Target, a DoxX-like family protein from Mycobacteriales: MATLIDARAAAASRRRIIGYWVTTVLLAAEMLLGGTWGILRIPYARDMMQHLGYPDYFPVLLGVWYTLGGIALLAPGFPRLKEWAYAGATFVYTGAIVSHLAVDDHVRMVVAPLFFLALTCTSWALRPPSRRLAAAR

Starting nanobody: QVQLVESGGGLVQAGGSLRLSCAASGSIDDDYHMGWYRQAPGKQRELVAAITPKGRTKYADSVKGRFTISRDNAKNTVYLQMNSLKPGDTAVYYCNLINYPPPFGPFYWGQGTQVTVSS

The site was largely helical, taking in target residues Y44, R46, D47, M48, Q50, H51, A102, V103, R108 and M109, with D56, D104, D105 and H106 in loops. It offered a mixture of charges, rings and flexible methionines. Both chains are numbered sequentially, so the nanobody's positions follow no antibody numbering scheme.

All structures and binding changes described here were predicted by a computational model, and none was observed experimentally. Each trial was made on, and compared with, the best design so far, called the template.

Trial 1 combined R56W+I98L. In the binder's CDR2, R56 had formed a salt bridge with target D104 and a hydrogen bond to the backbone of target A102, while I98 in CDR3 had packed against target H51. Predicted binding was essentially unchanged, and the starting design remained the template. The tryptophan lay against D104 without either polar interaction, and the leucine still met H51. New hydrogen bonds, from the binder's K54 backbone to target D104 and from its W109 to target D47, may have offset the losses.

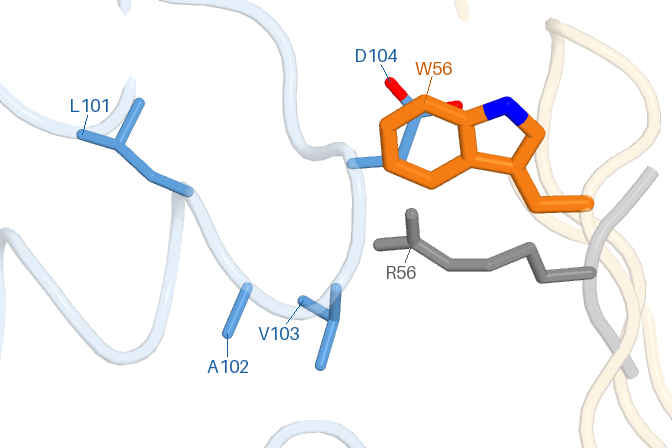
Close-up of R56W near target A102, V103 and D104, with the old side chain gray, the new one orange and target residues blue. Only one of the repeated predictions is pictured each time, with dashes for its possible hydrogen bonds; the discussion ignores those that don't recur across predictions.

Trial 2 tested F107Y, adding a hydroxyl to a CDR3 ring that had rested on target Y44, D47 and M48. The variant was a poorer predicted binder and was set aside. No reliable pose emerged, so its contacts could not be read. One possibility is that the space around the ring could not accommodate an extra polar group.

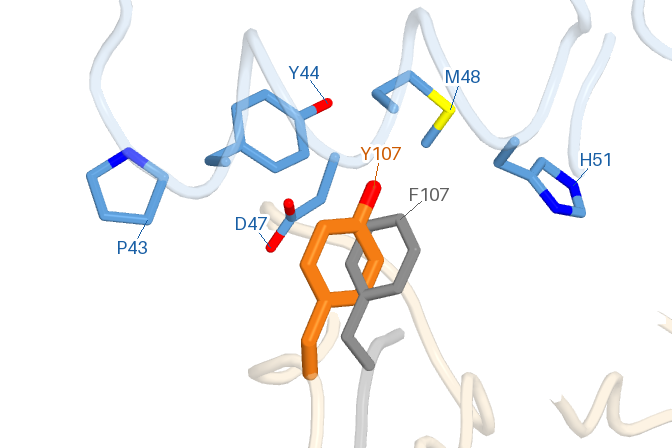
Close-up of F107Y with target Y44, D47, M48 and H51.

In trial 3, I98T replaced the binder isoleucine that touched target H51. This was expected to hurt badly, and the model could not place the variant with confidence. Threonine keeps the branching of isoleucine but is smaller and more polar. Since leucine had been tolerated within the pair in trial 1, the position probably needed nonpolar bulk more than one exact shape.

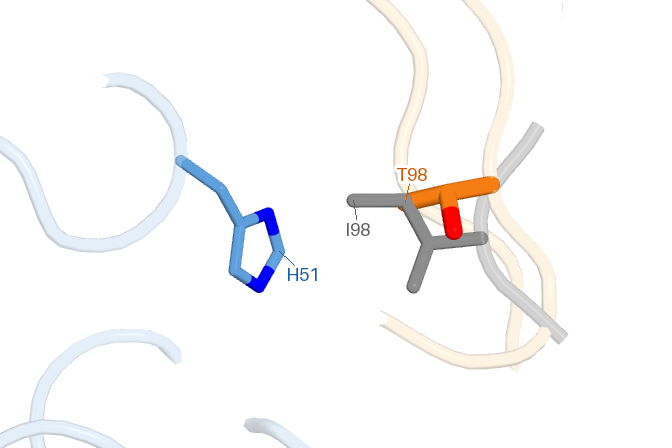
Close-up of I98T beside target H51.

Trial 4 paired H33T+Y100F. H33, in the binder's CDR1, had packed on target H51 and D104 and hydrogen-bonded to target D105 and the backbones of V103 and D104. Y100, in CDR3, had leaned on target R108. The pair made no appreciable difference to predicted binding and was not kept. The threonine retained only H51, the phenylalanine stayed on R108, and contacts appeared elsewhere with target R46, Q50 and M109. A neutral pair can mean two harmless substitutions or two that cancel, and this trial could not distinguish them.

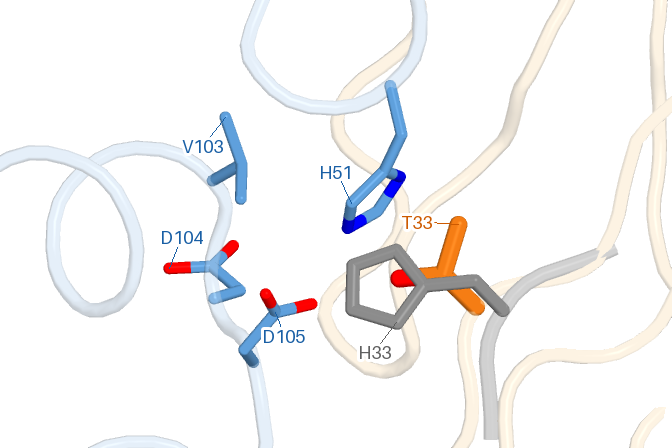
Close-up of H33T among target H51, V103, D104 and D105.

Trial 5 introduced F107R, putting a positive charge where the binder's phenyl ring had met target Y44, D47 and M48. The result was a far poorer predicted binder, with no trustworthy pose. Arginine might in principle have paired with D47, but a nearby opposite charge was apparently no replacement for a flat, nonpolar surface.

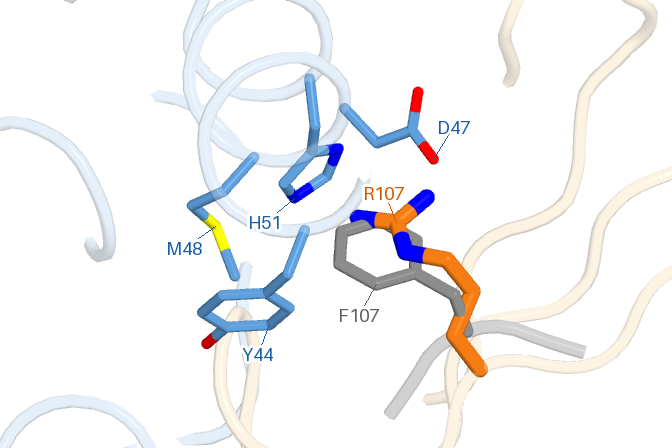
Close-up of F107R with target Y44, D47, M48 and H51, the variant laid onto the template's pose.

Trial 6 made T52H in CDR2, where the threonine had both touched and hydrogen-bonded to target D104. The substitution was expected to hurt, so the template stood. The histidine still packed on D104, now bonding to its backbone. Despite new contacts with target D47, D56 and H106, binder H33 lost its packing on target H51 and binder R56 lost its bond to target A102. The larger ring may have crowded the residues gathered around D104.

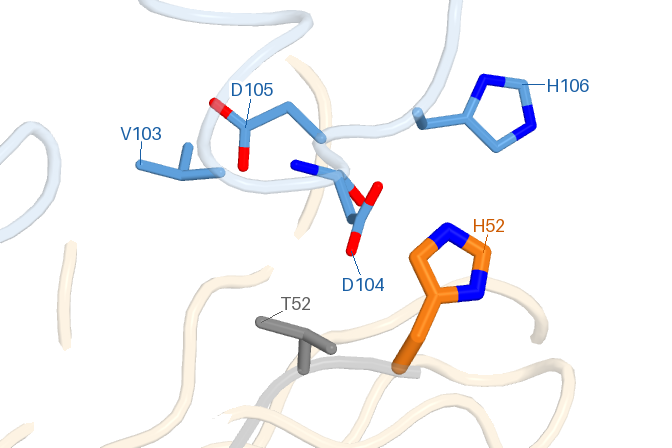
Close-up of T52H next to target V103, D104, D105 and H106.

Trial 7 was G105A, at a CDR3 glycine that had only grazed target Y44. This gave a better predicted binder, which became the template. The alanine packed against target M109. Binder Y37, P102 and W109 gained contacts with target Q50, R108 and D47, respectively, while binder H33 and T52 lost hydrogen bonds to target D105 and D104, and binder Y100 stopped packing on R108. The methyl group probably filled a small gap beside the methionine, and it may also have steadied the loop, since alanine allows fewer backbone conformations than glycine.

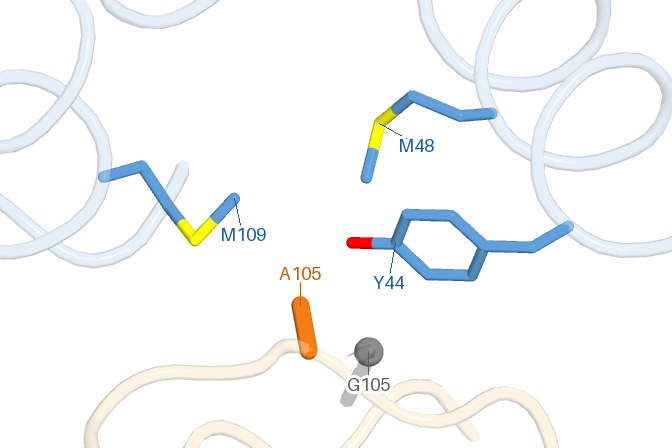
Close-up of G105A with target Y44, M48 and M109.

Trial 8 tested Y100F alone. In the new template, the binder tyrosine had packed against target D105, H106 and M109, hydrogen-bonded to D105, and used its backbone to bond to target R108. Removing the hydroxyl was expected to help, and the substitution was carried forward with G105A. The phenylalanine kept the packing and the backbone bond. Binder H33 regained its bond to D105 and binder T52 its bond to target D104, although contacts with target D47 and Q50 were lost. The hydroxyl may have been competing with H33 for D105, in which case giving up a hydrogen bond let the neighboring residues fit better.

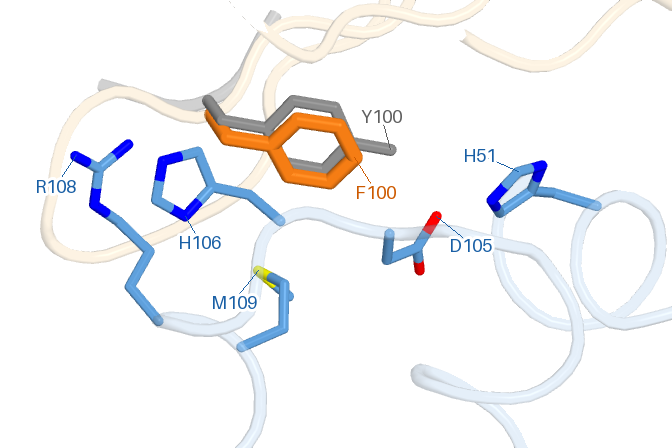
Close-up of Y100F surrounded by target H51, D105, H106, R108 and M109.

Trial 9 joined H33T+R56K. Binder H33 had packed on target H51 and D104, with hydrogen bonds to D105 and the D104 backbone. Binder R56 had bonded to the target's A102 backbone and formed a salt bridge with D104. Together they made a poorer predicted binder and were dropped. The threonine touched only H51, and the lysine kept the A102 bond but, despite its charge, lost the salt bridge. Gains at target D47 and Q50 apparently did not compensate for the weaker hold on the acidic loop, though the blame could not be divided between the substitutions.

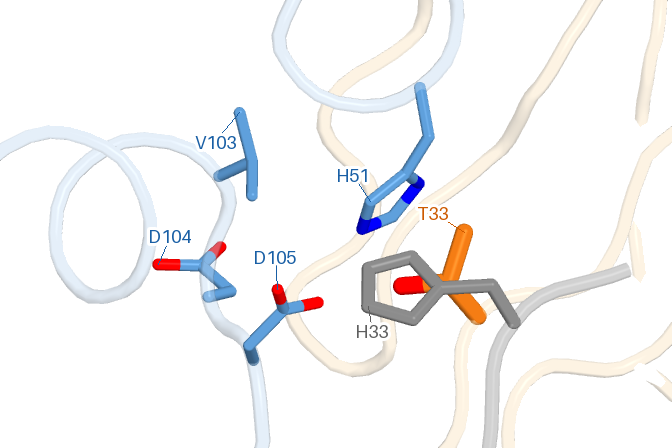
Close-up of H33T near target H51, V103, D104 and D105.

In trial 10, P102L exchanged a CDR3 proline that had lain against target R108. Predicted binding stayed about level, and the proline was retained. Leucine made the same contact, suggesting that either nonpolar side chain could rest against the arginine and that proline's rigidity was not essential here.

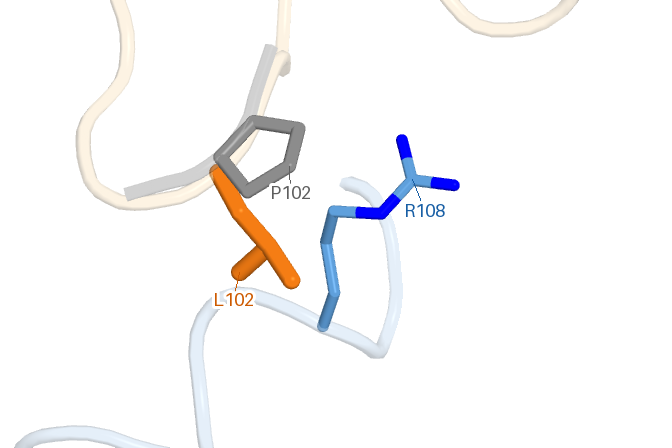
Close-up of P102L beside target R108.

Trial 11 isolated H33T, removing the binder histidine that spanned target H51, D104 and D105. On its own, it was expected to hurt and was not adopted. Again only the H51 contact survived, and a restored salt bridge between binder R45 and target D47 did not rescue the design. Threonine was probably too short to reach the aspartates. This substitution could thus account for the decline in trial 9, and Y100F may have masked its cost in trial 4, although that template was different.

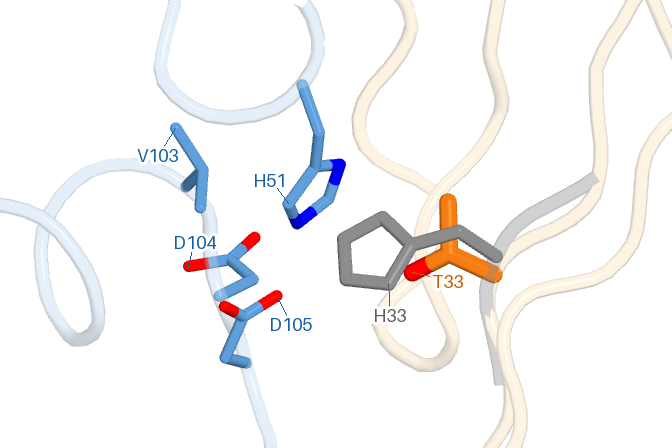
Close-up of H33T with target H51, V103, D104 and D105.

Trial 12 applied F107Y to the current template, in which the binder's ring had contacted target Y44, D47, M48 and H51. This variant was a much poorer predicted binder. The nanobody shifted, leaving the tyrosine without a stable contact. Binder F100 moved onto target Y44, D47 and M48, while binder H33 and T52 came away from target D104. That another phenylalanine took over the patch supports the inference that it preferred a ring without a hydroxyl.

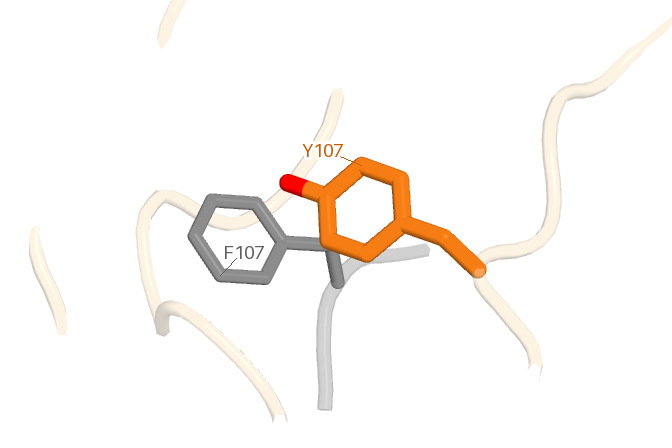
Close-up of F107Y, with the template laid onto the variant's pose.

Trial 13 combined T52S+F104Y. Binder T52 had packed on and hydrogen-bonded to target D104, whereas binder F104, in CDR3, had scarcely reached target Y44. The pair produced a better predicted binder and joined G105A and Y100F in the template. The serine preserved both interactions with D104, and the new tyrosine packed against Y44, although binder H33 lost its bond to the D104 backbone. Fuller contact between the aromatic rings is a plausible explanation, as is an easier fit for the smaller serine, but neither substitution was tested alone.

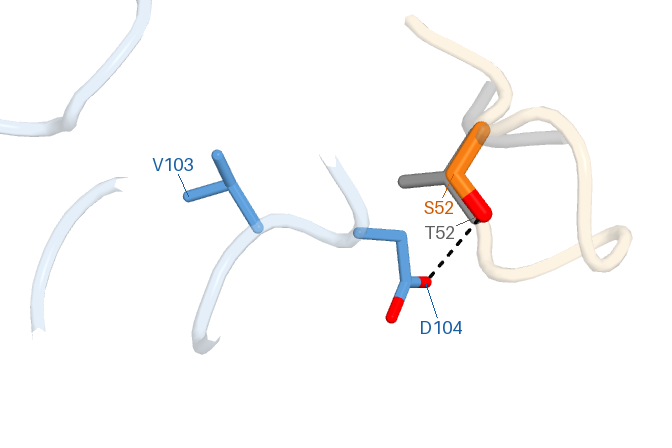
Close-up of T52S next to target V103 and D104.

Trial 14 made Y104P, replacing the binder ring that now lay on target Y44. The substitution was expected to hurt and was discarded. The proline made no lasting contact. Binder A105 lost both its backbone bond to target Y44 and its packing on target M109, while binder P106 moved onto Y44 and binder F100 replaced P102 against target R108. Proline probably reshaped the loop as well as removing an aromatic surface.

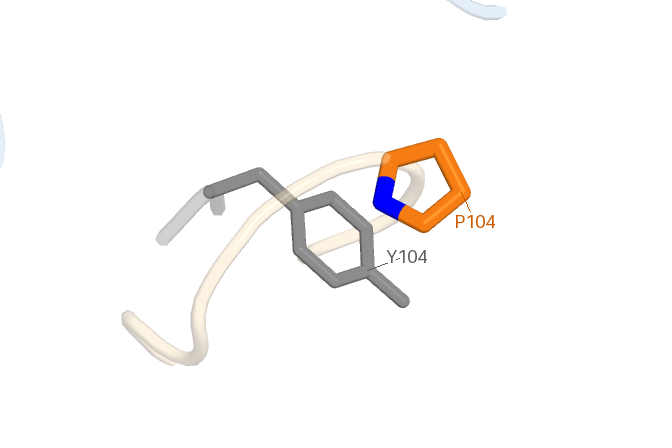
Close-up of Y104P, with the template laid onto the variant's pose.

Trial 15 tested K54R in CDR2, where the lysine had packed on target D104 and formed a salt bridge with it. The variant was neither a better nor a poorer predicted binder, so the lysine stayed. The arginine only brushed D104, while binder H33 recovered its bond to that residue's backbone. With binder S52 and R56 also engaging D104, the lysine's salt bridge may have been dispensable.

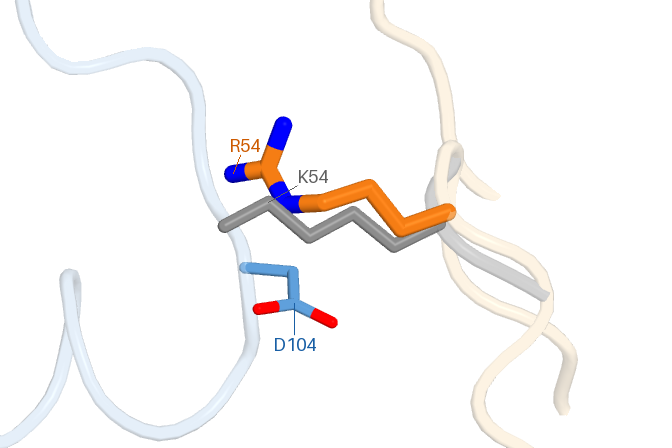
Close-up of K54R beside target D104.

Trial 16 introduced F107P at the binder ring seated against target Y44, D47, M48 and H51. It was expected to hurt severely and was not kept. The pose moved, the proline found no consistent partner, and binder F100 lost its contacts with target D105, H106 and R108. Proline is nonpolar, but it probably lacked the reach to cover this patch and may have distorted CDR3.

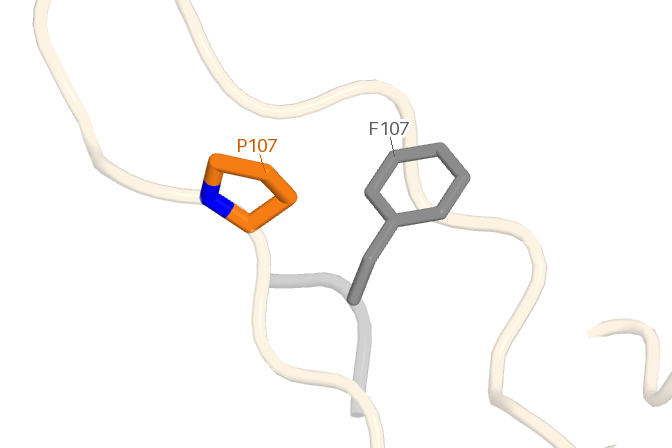
Close-up of F107P, with the template laid onto the variant's pose.

The best design overall came from trial 13 and carried T52S+Y100F+F104Y+G105A. It was a far better predicted binder than the starting nanobody, although confidence in its modelled interface was only moderate.

Its sequence: QVQLVESGGGLVQAGGSLRLSCAASGSIDDDYHMGWYRQAPGKQRELVAAISPKGRTKYADSVKGRFTISRDNAKNTVYLQMNSLKPGDTAVYYCNLINFPPPYAPFYWGQGTQVTVSS

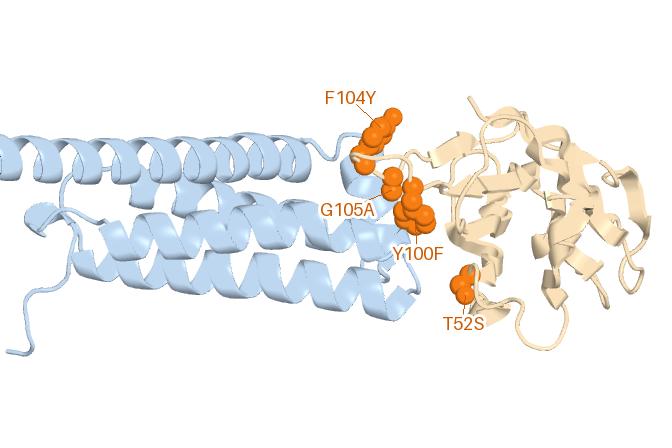
The whole final complex, with the target pale blue, the binder pale orange and the side chains that differ from the start shown as orange spheres.

For this target, the predictions favored nonpolar CDR3 packing on the helices, together with polar contacts to the acidic loop. Binder position 107 needed phenylalanine against target Y44, D47, M48 and H51, with tyrosine, arginine and proline all disfavored. Binder position 98 suited a bulky aliphatic side chain against H51, and threonine there was costly. Phenylalanine was preferred to tyrosine at binder position 100, against target D105, H106 and M109, and alanine to glycine at binder position 105, beside M109. An aromatic ring at binder position 104, facing target Y44, fared better than proline.

Around target D104 and D105, the predictions favored histidine at binder position 33 and a small hydroxyl-bearing residue at 52. Binder K54 and R56 supplied complementary charge, but neither salt bridge was shown to be essential, and binder position 102 accepted leucine as readily as proline. The changes to avoid were shortening H33, enlarging position 52, adding polarity at 98 or 107, and placing proline at 104 or 107.